Student: The target is the Phage-Barnase-EndoU-ColicinE5/D-RelE like nuclease 2 domain-containing protein from the TACK group.

Target sequence: MPFVFETAAYDGKIIRLTETQWLHVVFFHPELEGEQKKMKEVLENPEIVVRGATEDTKICYKFYPSTPVASKYLAVVVKVLDREGFIVTSYFTEGVRRGEVLWRKTAS

Starting minibinder: SEEEKRKARERIERKRLRVAAILLERKDAPFRSFKDAIKALGLSRSTKERLKRLLETFFNGSEDWQDGFAEAIKAIL

Tutor: Every structure here, and every gain, loss or lack of change in binding, is a computed estimate rather than a measurement.

Student: With the starting design as the template, what does V19S/D28E do?

Tutor: It is predicted to weaken binding. In the template, V19 in the first helix packs against target L23 and F27, while loop residue D28 hydrogen-bonds to target T20 and, through its backbone, to H24. Glutamate keeps the charge but may overreach T20. The mutant has no reliable pose, so neither swap can be singled out.

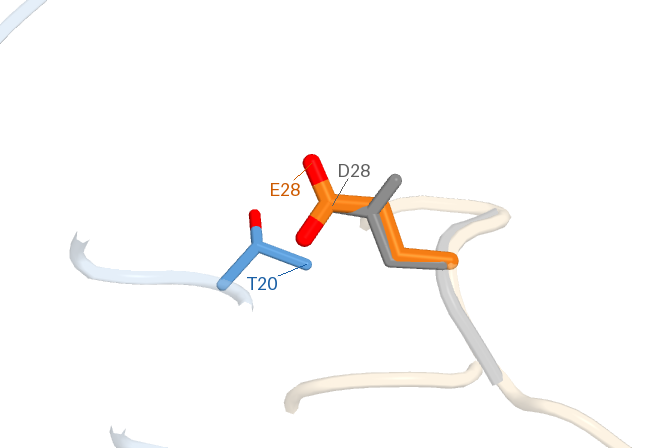
D28E near target T20, overlaid on the template's pose, with the old side chain gray, the new one orange and target residues blue. Throughout, dashed lines are the polar contacts of just the one model drawn; the discussion ignores those that don't recur across predictions.

Student: What about I12M/V19M/L41F?

Tutor: The modelled interaction gets weaker. I12 only grazes target P30, but V19 and the second helix's L41 both lean on target F27. Larger side chains might crowd that ring, though the mutant's placement is too uncertain to tell.

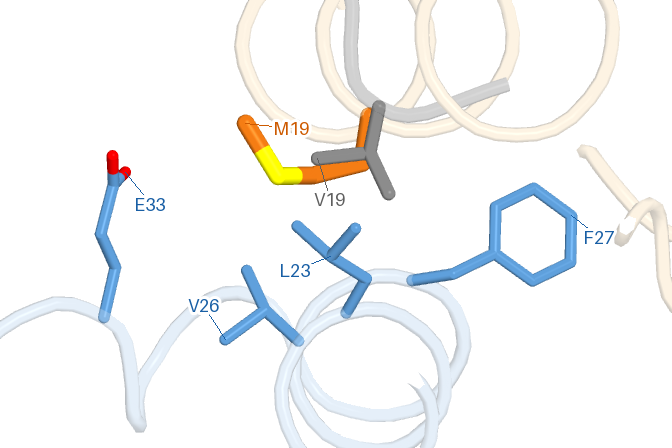
V19M with target L23, V26, F27 and E33.

Student: And D28T/F31I/A40I?

Tutor: This mutant is predicted to bind more weakly, with no dependable pose. It removes the aspartate that bonds to target T20 and puts branched side chains at two positions touching target F27, so either patch could be disturbed.

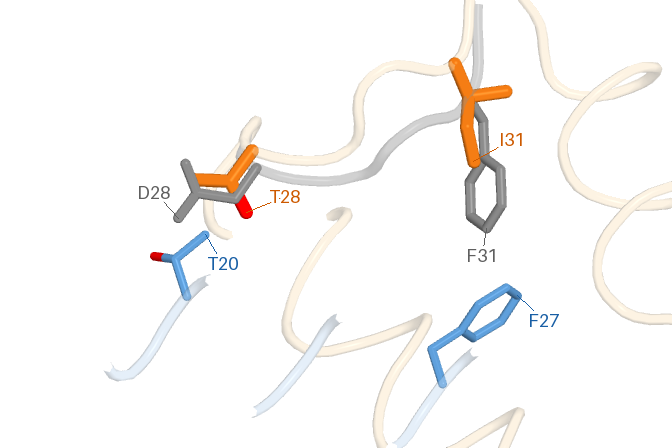
D28T and F31I overlaid on the template's pose, with target T20 and F27.

Student: How does I12M/D28Q/P30H fare?

Tutor: Predicted binding weakens, and the new contacts are unclear. The binder's P30 rests against target F28, and proline also stiffens a loop. Replacing it along with D28 may loosen this stretch.

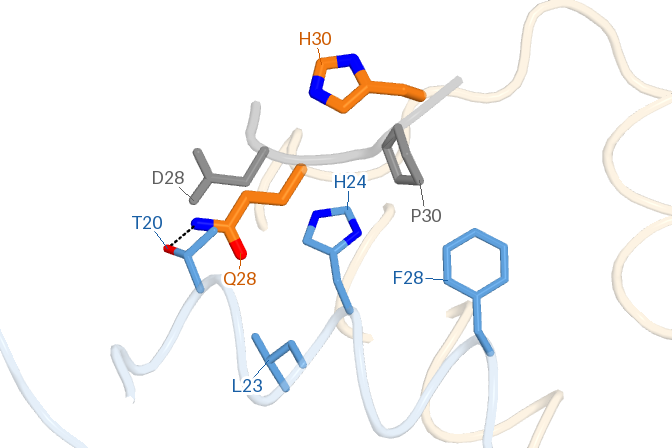
D28Q and P30H with target T20, L23, H24 and F28.

Student: What happens with K15E/I22M?

Tutor: The modelled interaction is weaker. I22 only brushes target L23, whereas K15 packs on target P30 and forms a salt bridge with E33. Glutamate there could repel E33, although no trustworthy pose confirms it.

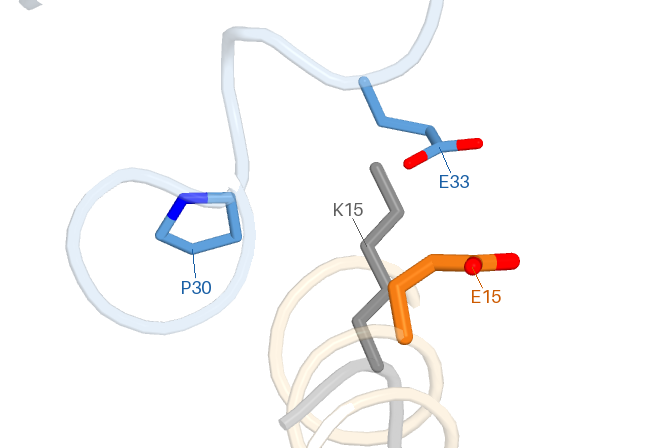
K15E with target P30 and E33.

Student: And I12W/L23T?

Tutor: That pair is predicted to weaken binding and leaves the pose unsettled. The binder's L23 packs against target L23 and H24, and shorter, more polar threonine probably covers them less well. The bulky tryptophan at the edge could also contribute.

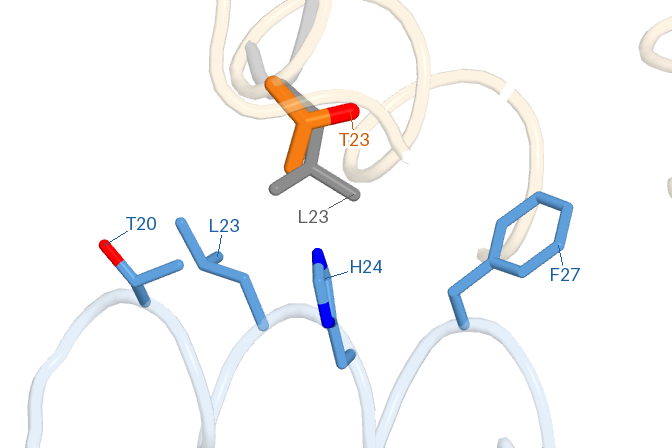
L23T overlaid on the template's pose, with target T20, L23, H24 and F27.

Student: What does R18K/D28K give?

Tutor: Weaker predicted binding, again without a clear pose. R18K is a conservative swap that starts from only marginal contact with target E33. D28K is more drastic, replacing a short hydrogen-bond acceptor beside target T20 with a long, positive side chain.

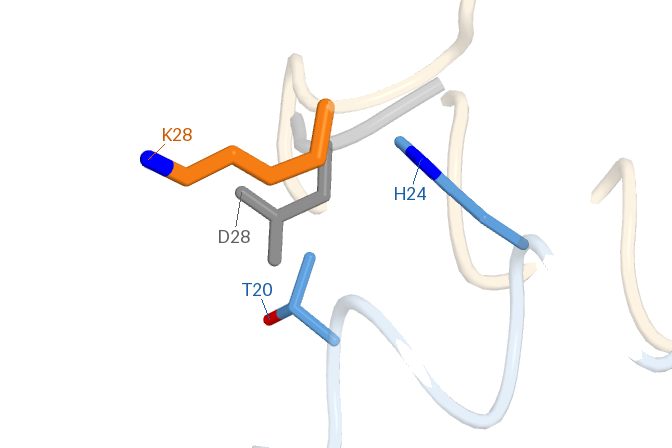
D28K with target T20 and H24.

Student: How about V19A/L41Y?

Tutor: It is predicted to bind more weakly. Both original residues touch target F27. Alanine offers less surface and tyrosine adds bulk and a hydroxyl, but with the placement uncertain, I cannot say which matters.

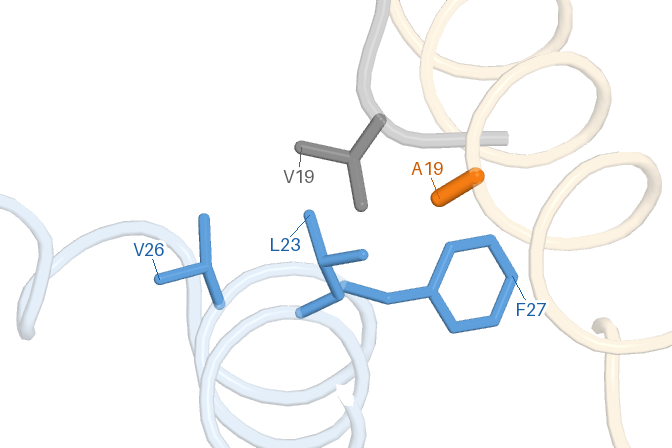
V19A with target L23, V26 and F27.

Student: And R18Y/L23V?

Tutor: The modelled interaction weakens, with no firm pose. Tyrosine removes a positive charge near target E33. Valine stays hydrophobic but may fall short of target L23 and H24, which the leucine reaches.

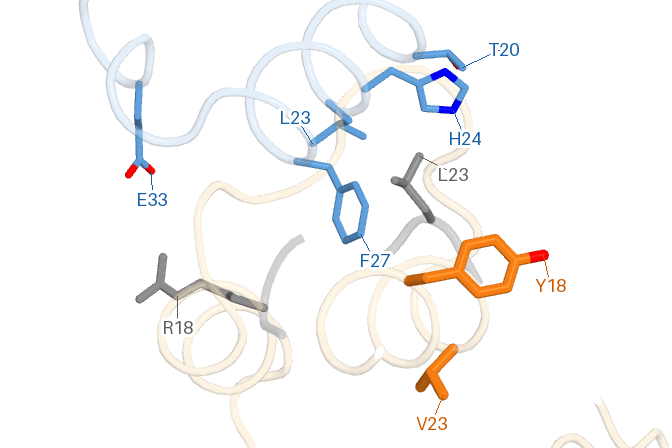
L23V and R18Y overlaid on the template's pose, with target T20, L23, H24, F27 and E33.

Student: What about A20L/I22K?

Tutor: This is predicted to strengthen binding, and it becomes the template. A20 hardly reaches target F27, but leucine packs against it. K22 likewise turns a glancing contact with target L23 into packing, presumably through its hydrocarbon stem. The binder's R26 gains a hydrogen bond to target T20, while A40 loses contact with F27. Better coverage of the hydrophobic patch may explain the gain, but neither swap appears alone.

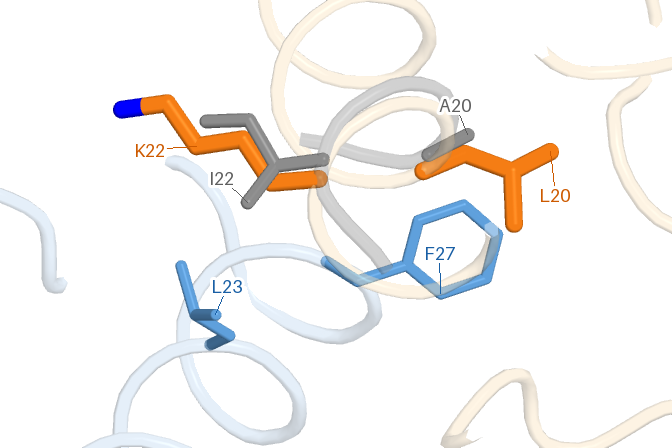
A20L and I22K with target L23 and F27.

Student: What does K15I/K52E/F58A do to that template?

Tutor: The modelled interaction gets stronger, so all three swaps carry forward. I15 still packs on target P30 and E33, and the binder's R18 takes over the salt bridge to E33. R26 trades its salt bridge with target E19 for packing. Isoleucine may suit the nonpolar proline ring, but positions 52 and 58, which make no steady target contact, could act indirectly.

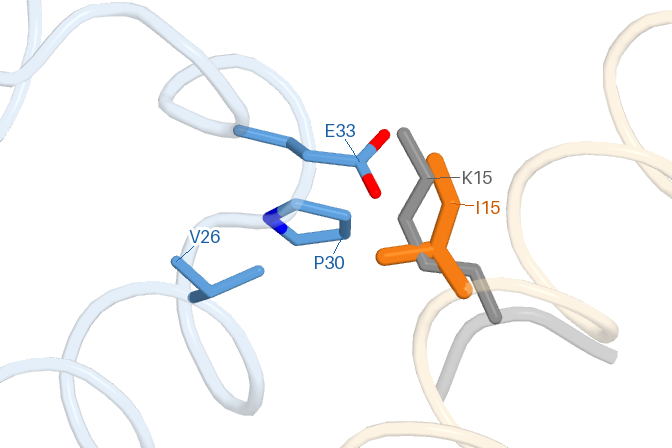
K15I with target V26, P30 and E33.

Student: And I15K/L20R/F31W?

Tutor: Predicted binding is much weaker, and no reliable pose emerges. Besides undoing the isoleucine, this puts a charge and a larger ring where L20 and F31 pack on target F27. That hydrophobic cluster may tolerate these poorly.

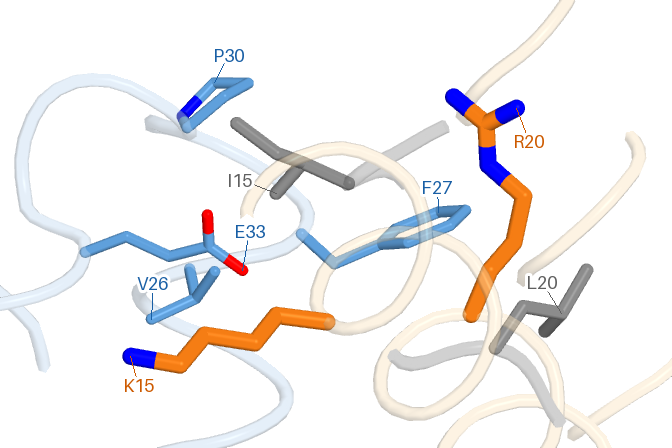
L20R and I15K with target V26, F27, P30 and E33.

Student: How does R26E/D28K/A58F fare?

Tutor: It is predicted to bind far more weakly. R26 packs on target E19 and hydrogen-bonds to T20, whereas E26 only skims target T20 and L23 and brings a like charge toward E19. K28 keeps the packing on T20 and the backbone bond to H24, but loses the bond to T20. Losing both bonds to that threonine is a plausible cause. Position 58 still makes no lasting contact.

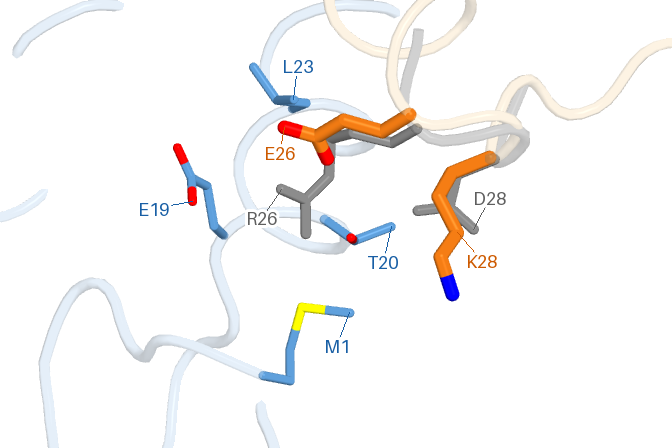
D28K and R26E with target M1, E19, T20 and L23.

Student: What about L20Y/R26L/F31W?

Tutor: The modelled interaction weakens sharply. Leucine cannot make R26's side-chain hydrogen bond to target T20, and two larger rings may crowd target F27. With no dependable pose, both remain inferences.

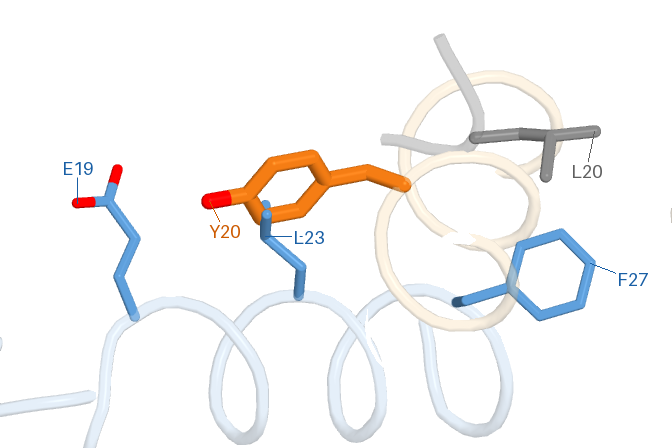
L20Y overlaid on the template's pose, with target E19, L23 and F27.

Student: And R11E/K22Y/L23F?

Tutor: These are predicted to weaken binding greatly, leaving the placement uncertain. The binder's K22 and L23 both pack on target L23, where two aromatic rings may not fit. R11E also puts a negative charge at a position that grazes target E33.

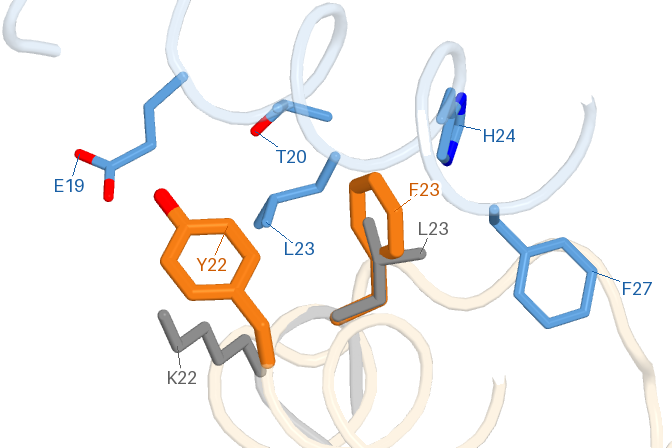
L23F and K22Y overlaid on the template's pose, with target E19, T20, L23, H24 and F27.

Student: What happens with V19S/F34E/K35E?

Tutor: This mutant is predicted to bind more tightly and becomes the template. V19 packs on target L23, V26 and F27. Serine keeps the F27 contact and hydrogen-bonds to the backbone of target L23, which may repay the lost packing. A40 returns to F27, while R18 loses its salt bridge to E33. Positions 34 and 35 have no steady target contact but may contribute. V19S also appears in the first mutant, so its partner swaps or the template evidently matter.

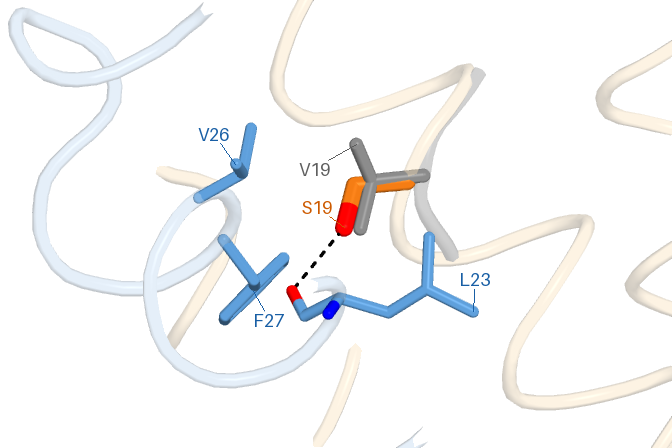
V19S with target L23, V26 and F27.

Student: And R16Q/S19V?

Tutor: The modelled interaction gets much weaker. Q16 preserves arginine's hydrogen bond to the backbone of target F27 and its packing on target F27 and P30. Valine regains its packing and R18 its salt bridge, but the serine's hydrogen bond and A40's contact disappear. That points to serine being useful, though losing arginine's charge could also matter.

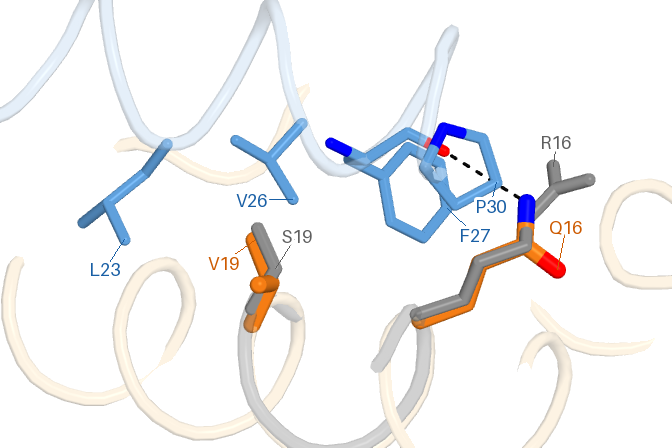
S19V and R16Q with target L23, V26, F27 and P30.

Student: What does D28K/E34L/L55G do?

Tutor: It is predicted to weaken binding. K28 again keeps its packing and backbone bond but loses the hydrogen bond to target T20. The binder's R26 and P30 gain contacts with target L23 and F27 respectively, while A40 loses F27. Positions 34 and 55 make no steady target contact, though glycine could destabilize the third helix.

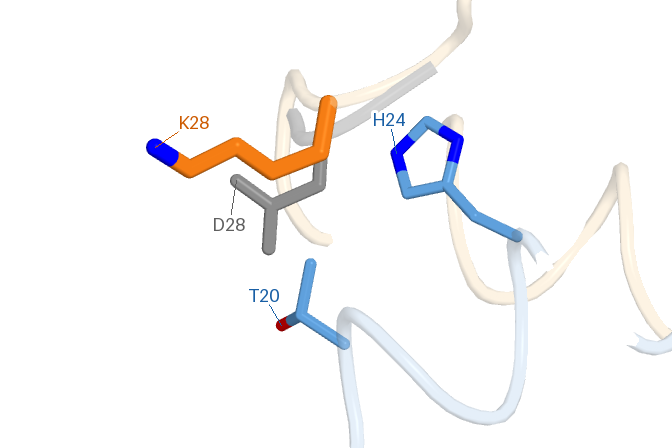
D28K with target T20 and H24.

Student: Which design is best overall?

Tutor: The template carrying K15I/V19S/A20L/I22K/F34E/K35E/K52E/F58A. It is predicted to bind far more tightly than the starting design, with a confidently modelled interface.

Final sequence: SEEEKRKARERIERIRLRSLAKLLERKDAPFRSEEDAIKALGLSRSTKERLERLLETAFNGSEDWQDGFAEAIKAIL

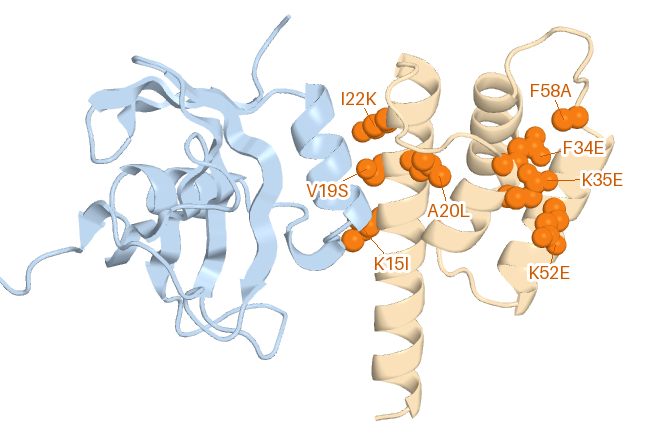
The whole final complex, with the target pale blue, the binder pale orange and side chains that differ from the start as orange spheres.

Student: So what does this target want from a binder?

Tutor: The predictions favor surrounding target F27 with the binder's L20, F31, A40 and L41, with R16 bonding to its backbone. They favor leucine at 23 against target L23 and H24, lysine's long stem at 22, isoleucine at 15 against target P30, and proline at 30 against target H24 and F28. Polar groups seem best where they have partners: serine at 19 for the backbone of target L23, and R26 and D28 for target T20.

They disfavor replacing D28 or R26, shrinking or enlarging the binder's L23, adding charge at 20 or larger rings around target F27, and placing acids near target E19 or E33. Every mutant combines swaps, so these preferences are inferred from groups of changes.